# Mutations in a minibinder against a DUF6879 domain-containing protein

The target was a DUF6879 domain-containing protein.

Target sequence: MPLNAQQLNTATFAELLADTHHTAVHLEMRDVYAVGDEAEDFDSFLRTGVPNLDPARSFWPQWMPLVRGAVARGVVMRRARIVSEPVTDYIRYEHAITPLNLQAGEDVRWLPRRLASDIPLPGNDFWLLDDRLVQFHHFTGTGDWASDGKERTTAPAAVALCHAAFETVWERGIPHEKYTVQAL

Starting binder sequence: LSPEDIELMERLIRLIENILAQIERTTEKLERAIAEFKRARGGDAVEIAREIRIYAGKLKYLLAELRKNVRALAKVAAGEDSSGIKVYDVNQFI

In silico complex, binder last:
Amino acid sequence: MPLNAQQLNTATFAELLADTHHTAVHLEMRDVYAVGDEAEDFDSFLRTGVPNLDPARSFWPQWMPLVRGAVARGVVMRRARIVSEPVTDYIRYEHAITPLNLQAGEDVRWLPRRLASDIPLPGNDFWLLDDRLVQFHHFTGTGDWASDGKERTTAPAAVALCHAAFETVWERGIPHEKYTVQAL
Amino acid sequence: LSPEDIELMERLIRLIENILAQIERTTEKLERAIAEFKRARGGDAVEIAREIRIYAGKLKYLLAELRKNVRALAKVAAGEDSSGIKVYDVNQFI
């Protein structure tokens, strides 16, 4: 069910996901991202090695219902993460909190970047919704959100690139339950 | 204002409300971090200072997004050409 052009230019991600009927896939390609709402939990993890898995904290009260709602409607949600090994502290943290993504209903895979050399990748992280709408995510060089942090397109070339990239990464990817990182 | 302009204003208002809610939450976290910093000693102070930088950075980002959305709203409300306006919700999820 498509939003019109004006709605697409101003829709929230929650609205885009509510209008998604079949698939929502996300490719993450950075080793560092801004923690934002997670700063306290990230710092605690660095000190203790123990992640805070309380879904009432940070952004989970907003994210968890969105994902659960989409999955309840039959949307297949997959998240693929390309990482450089040895992993950064951020990726170690992201790995430790991934049980919350799984609890929400996402399927998560990891791909060491050394196994991605021959994959044509788009330049930026993205969501691809129903194989039709791409939302690129833009970050600064230090991993903070850029002020123009989103770019949306239905252009067939962008969709085809993102689809092929995601599926190739996914096929090579290691399921979260089988991908290990060294503890802090 | 056309019906299309009214609909666009309604969407922009929802985006602004979301940004304002995130500013409120980020401000609360920053205030707590500042209070903790004032009480901190040694290595704790350094770690809390990093948290302050992170929350201040997020607030800076949110204020920039708020400004963009408010400018778009003002243009539509003034009856200016609104074709091609692109404003998205602030990034909250990786």
């Amino acid at each position: 069910m498509p939003l019109n052009a004006q709605q697409l230019n101003t829709a929230t991600f929650a609205e885009l996901l509510a209008d998604t009927h079949h698939t929502a896939v996300h490719l993450e390609m950075r080793d560092v991202y801004a923690v934002g709402d997670e700063a306290e939990d990230f710092d605690s993890f660095l000190r203790t090695g123990v992640p805070n898995l309380d879904p009432a904290r940070s952004f989970w009260p907003q994210w968890m219902p969105l994902v659960r709602g989409a999955v309840a409607r039959g949307v297949v949600m997959r998240r693929a993460r390309i990482v450089s090994e040895p992993v950064t502290d951020y990726i170690r943290y992201e790995h430790a909190i991934t049980p919350l993504n799984l609890q929400a209903g996402e399927d998560v895979r990891w791909l060491p970047r050394r196994l991605a050399s021959d994959i044509p990748l788009p330049g930026n992280d993205f969501w691809l919704l129903d194989d039709r709408l791409v939302q690129f995510h833009h970050f600064t060089g230090t991993g903070d959100w850029a002020s123009d942090g989103k770019e949306r397109t239905t252009a067939p070339a962008a969709v085809a690139l993102c689809h092929a990239a995601f599926e190739t990464v996914w096929e090579r990817g290691i399921p979260h339950e089988k991908y290990t990182v060294q503890a802090l | 204002l056309s019906p299309e302009d009214i609909e666009l204003m309604e969407r922009l208002i929802r985006l602004i409300e979301n940004i304002l809610a995130q500013i409120e939450r980020t401000t609360e976290k920053l205030e707590r971090a500042i209070a903790e910093f004032k009480r901190a000693r040694g290595g704790d102070a350094v770690e809390i200072a990093r948290e302050i930088r992170i929350y201040a950075g997020k607030l800076k980002y949110l204020l920039a997004e708020l400004r963009k959305n408010v400018r778009a709203l003002a243009k539509v409300a003034a009856g200016e050409d609104s074709s091609g306006i692109k404003v998205y919700d602030v990034n909250q999820f990786i």

All structures and binding changes described here were predicted by computation, not observed in experiments.

## Round 1: R32P

R32P scored below the starting design, which remained the incumbent. In the binder's first helix, R32 had formed a salt bridge with target E40. The variant could not be placed reliably on the target, but proline has no charge to offer and, lacking a backbone NH, probably disturbed the helix too.

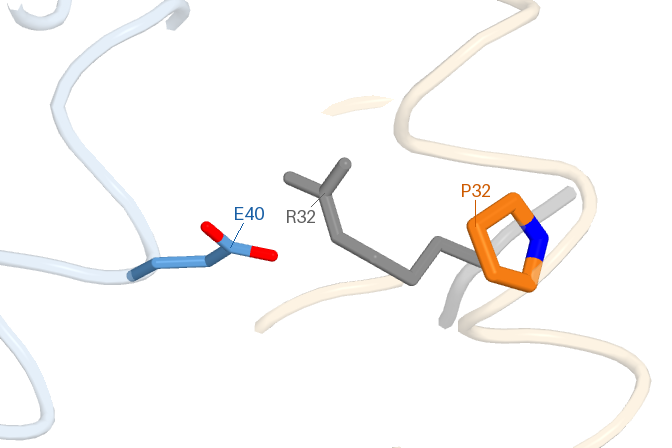
R32P overlaid on the incumbent's pose near target E40, with the old side chain gray, the new one orange and target residues blue. These views use one predicted model apiece and draw its polar contacts as dashes; the text goes by what most predictions agree on, which may be fewer bonds.

## Round 2: E65D

E65D was predicted to impair binding severely and was dropped. E65, in the binder's second helix, had only grazed target S147 and D148, and the variant's placement was uncertain. Such slight contacts did not explain the loss, although aspartate's poorer fit to helices may have contributed.

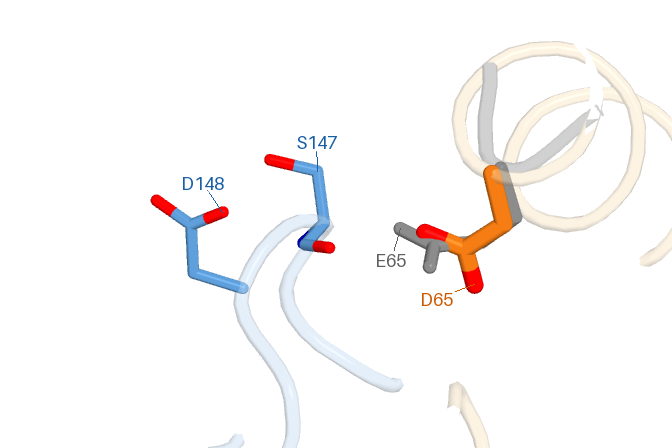
E65D overlaid on the incumbent's pose, beside target S147 and D148.

## Round 3: D89H

D89H was far inferior by the score. In the binder's C-terminal loop, D89 had packed against target T12, hydrogen-bonded to the F13 backbone and formed salt bridges with K150 and R152, while its own backbone bonded to K150. No dependable binding arrangement emerged for histidine, which is mostly neutral and presumably could not replace the carboxylate.

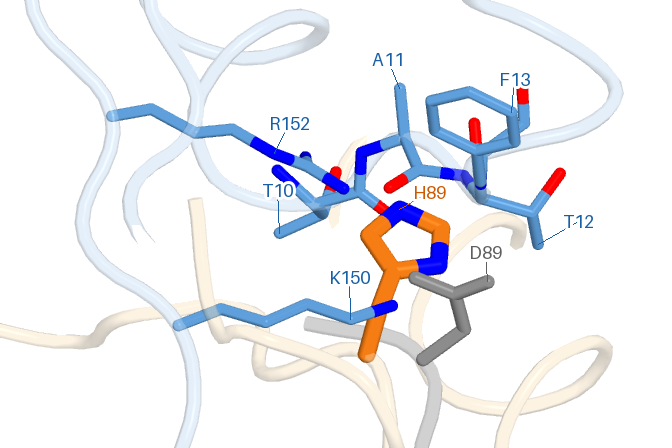
D89H superimposed on the incumbent's pose, near target T12, F13, K150 and R152.

## Round 4: K29G

K29G scored far below the incumbent. From the first helix, binder K29 had engaged target D37 through a salt bridge and a hydrogen bond to its backbone. The variant's position was unresolved, but glycine has no side chain for either interaction, and its flexibility likely weakened the helix.

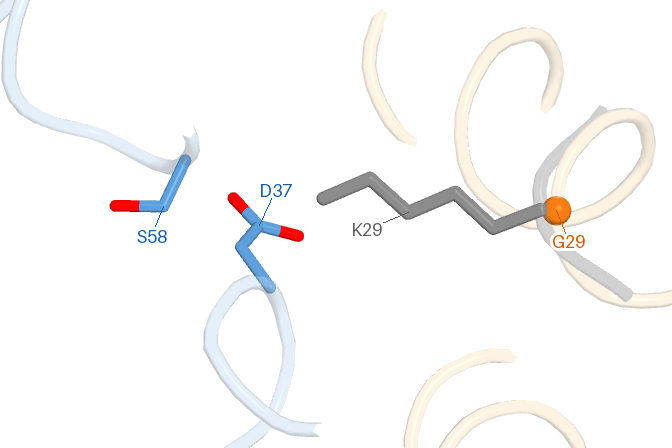
K29G laid onto the incumbent's pose, with target D37 and S58.

## Round 5: Y88R

Y88R was predicted to impair binding. The binder's loop residue Y88 had rested against target N9, K150 and R152. With no trustworthy model of the new complex, one plausible reading was that arginine removed aromatic packing and brought positive charge to an already positive patch.

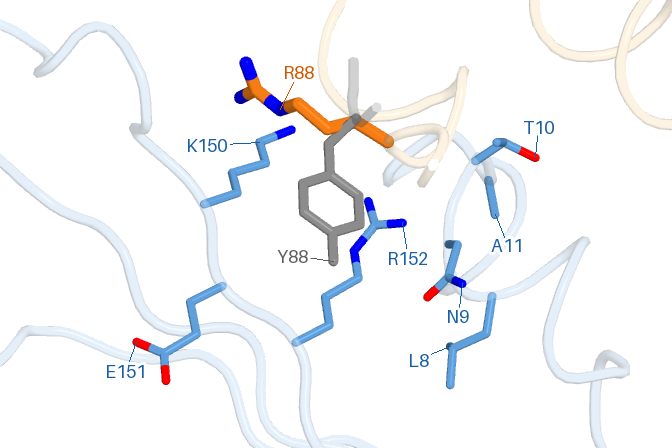
Y88R overlaid on the incumbent's pose, among target residues including N9, K150 and R152.

## Round 6: L8P

With L8P, the design scored far below the incumbent, which was still the starting sequence. Binder L8, in the first helix, had lain against target Q6 and T10. The variant found no convincing placement, perhaps because proline distorted the stretch of helix that also presented binder R11 to the target.

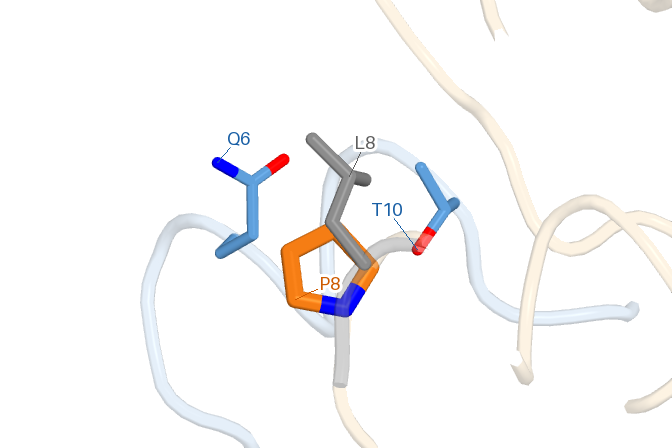
L8P superimposed on the incumbent's pose, next to target Q6 and T10.

## Round 7: E47Y

E47Y was predicted to improve binding greatly and gave a new incumbent. In the second helix, binder E47 had formed a salt bridge with target R47 but sat close to the negative D43. Tyrosine kept packing against both and also reached target L46. Relief of repulsion and added nonpolar contact probably outweighed the lost salt bridge.

Other contacts shifted too. Binder R50 gained packing on target L46 but lost its salt bridge to D43, binder R53 paired with target D144, and binder R14 parted from target E15.

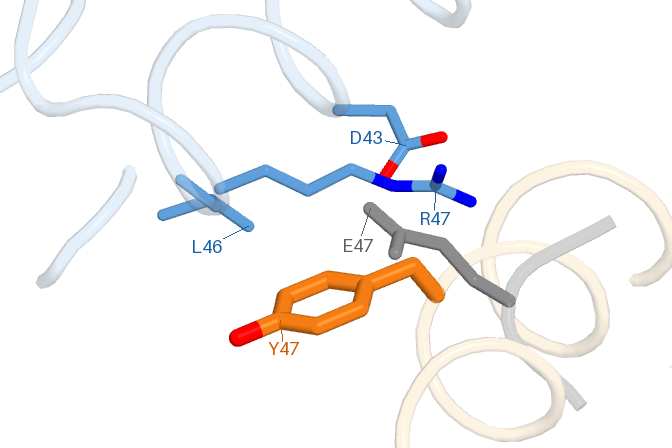
E47Y with target D43, L46 and R47.

## Round 8: E51R

Added to E47Y, E51R was superior by the score and was kept. One helical turn from Y47, binder E51 had also been close to target D43. Arginine formed a salt bridge with that aspartate, retained packing on target A39 and added E40. Turning repulsion into attraction apparently outweighed both its proximity to the positive target R47 and the loss of binder D89's salt bridge with target R152.

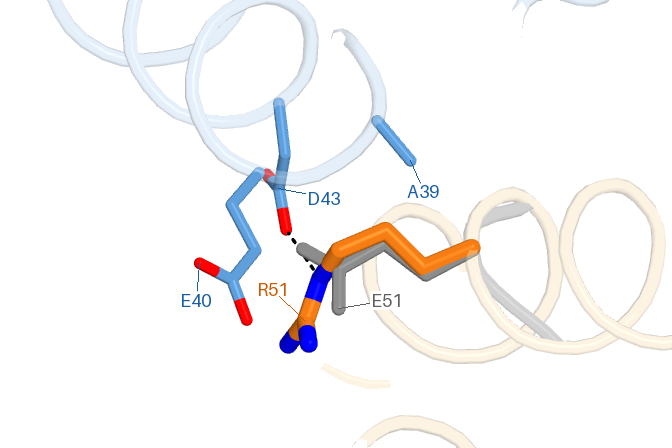
E51R with target A39, E40 and D43.

## Round 9: Y47F

Y47F scored about level with the incumbent, so E47Y+E51R stayed. Phenylalanine lay against target L46 and R47 just as tyrosine had, suggesting that the ring mattered and the hydroxyl was dispensable. Elsewhere, binder K68 lost its salt bridge with target D148.

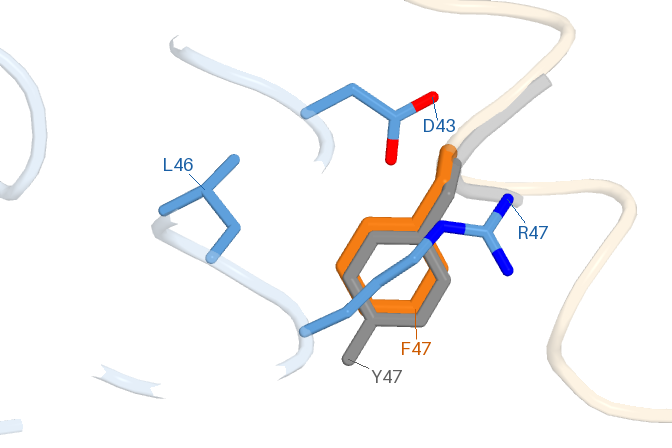
Y47F beside target D43, L46 and R47.

## Round 10: V87N

V87N left predicted binding essentially unchanged and was not adopted. This binder loop position lost its packing on target T10 but kept a backbone-to-backbone hydrogen bond with N9. Such a bond needs no particular side chain, which may explain the tolerance. New contacts from binder E7 to target Q7 and binder Q92 to target F59 may also have compensated.

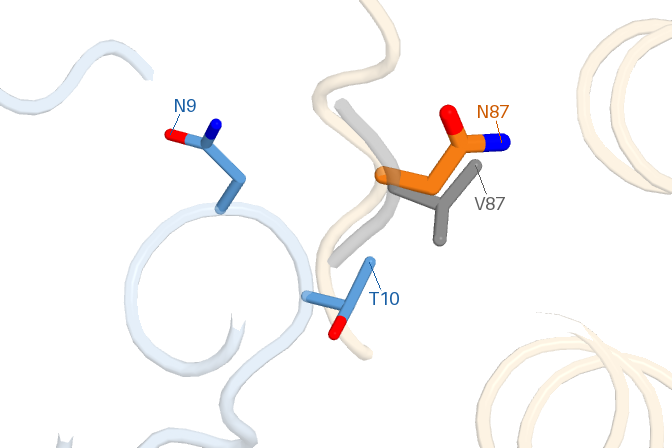
V87N with target N9 and T10.

## Round 11: E65Q

E65Q scored above the incumbent and was carried forward, giving E47Y+E51R+E65Q. In the preceding model, binder E65 had sat near the like-charged target D148. Glutamine removed that charge and hydrogen-bonded to the backbone of target S147. Elsewhere, binder D89 gained a salt bridge with target K150 and binder I94 met target Y90, while binder K68 lost its pairing with target D148.

Read alongside E65D, this suggested that the site favored a neutral polar group with glutamate's reach.

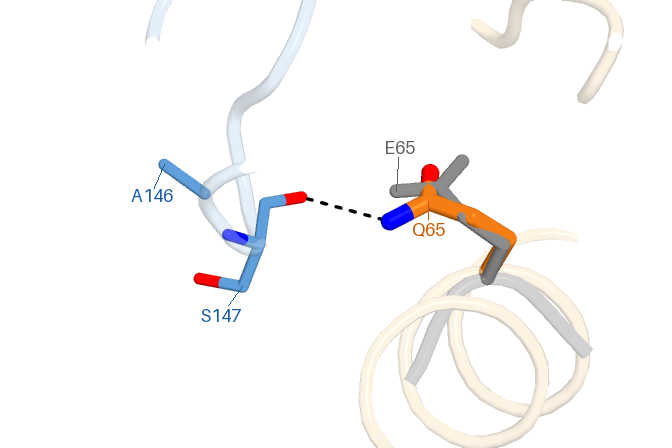
E65Q with target A146 and S147.

## Round 12: D89R

D89R was predicted to impair binding sharply, and aspartate was retained. Arginine gave up the contacts with target T12, F13 and K150, instead bonding to the N9 backbone and lying against the positive R152. Binder Q65 also lost its hydrogen bond to target S147. Together with D89H, this pointed to a need for a short acidic side chain here.

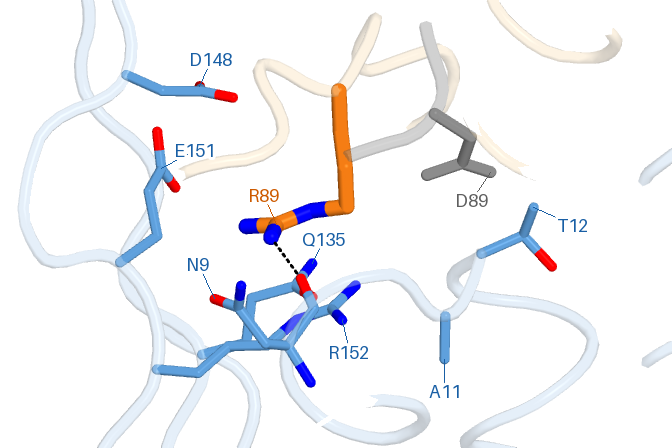
D89R among target residues including N9, T12 and R152.

## Round 13: L8S

By the score, L8S was inferior, and it was set aside. Binder L8 only brushed target Q6 and T10 in the incumbent, whereas serine made a hydrogen bond to Q6, so the local contacts did not account for the result. As with proline, the cost may have come from replacing a good helix former with a poorer one.

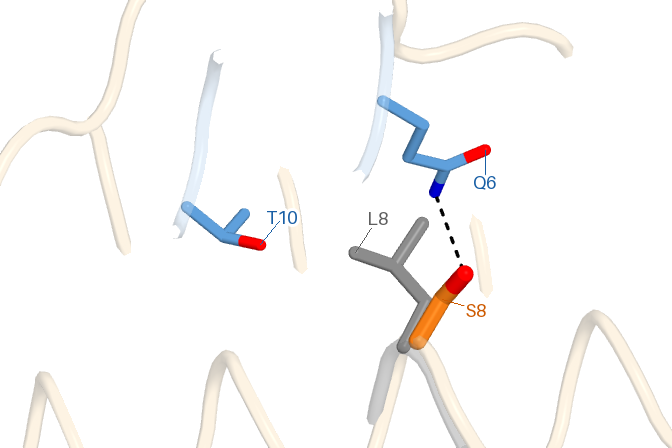
L8S with target Q6 and T10.

## Round 14: S82T

S82T made no appreciable difference to the score, and the incumbent stood. Serine and threonine alike made only glancing contact with target Q6, consistent with a conservative change in a binder loop at the edge of the interface.

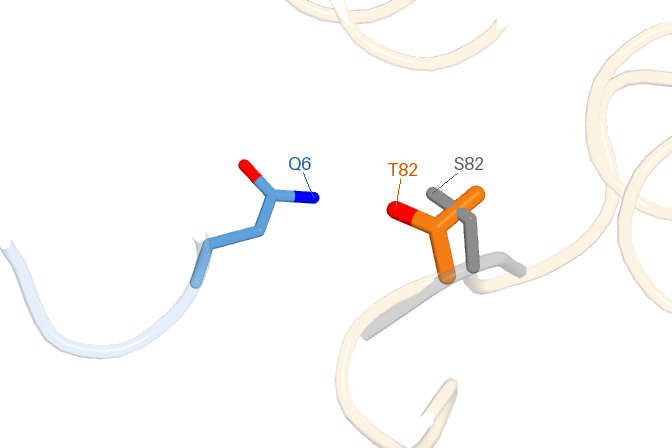
S82T near target Q6.

## Round 15: Y47E

The reversion Y47E scored far below the incumbent and was rejected. Glutamate recovered its salt bridge with target R47, but lost the packing on L46 and again approached the negative D43. The preference for an aromatic ring thus held with binder R51 and Q65 present, a reminder that a salt bridge must be judged together with its surroundings.

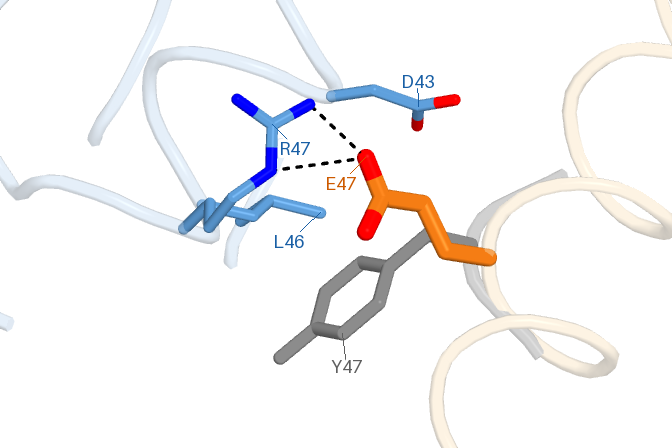
Y47E with target D43, L46 and R47.

## The final design: E47Y+E51R+E65Q

The best design overall was E47Y+E51R+E65Q. It scored far above the start, and its interface was predicted with confidence.

Final binder sequence: LSPEDIELMERLIRLIENILAQIERTTEKLERAIAEFKRARGGDAVYIARRIRIYAGKLKYLLAQLRKNVRALAKVAAGEDSSGIKVYDVNQFI

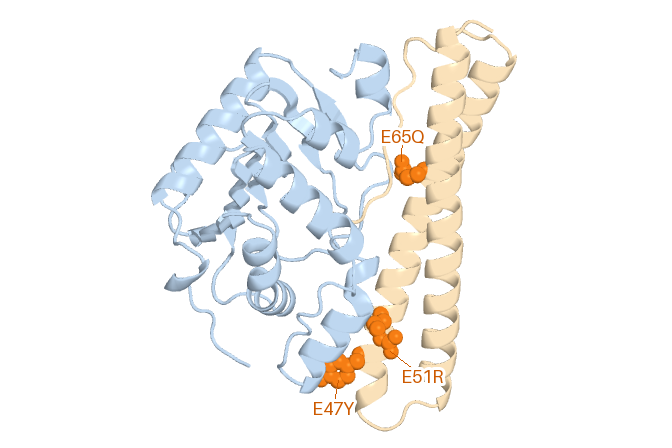
The whole final complex, with the target pale blue, the binder pale orange and the side chains of E47Y+E51R+E65Q as orange spheres.

## What this target wanted from a binder

Along the binder's second helix, the predictions favored an aromatic ring at 47 against target L46 and R47, a positive side chain at 51 for target D43, and a neutral amide at 65 reaching the target S147 backbone. In the first helix, they favored keeping L8, along with K29 and R32, which initially paired with target D37 and E40. Those two were replaced only by helix breakers, so the value of their charges was not isolated.

In the binder's loop, the predictions favored tyrosine at 88 and especially aspartate at 89, beside target K150 and R152, while positions 82 and 87 tolerated the mutations tried. Binder F93 and I94 packed against largely hydrophobic target surfaces, including W63 and Y33 respectively, but were never varied.

The predictions disfavored acidic side chains facing target D43 or D148, arginine beside target K150 and R152, and poor helix formers, above all proline and glycine, within the binder's helices.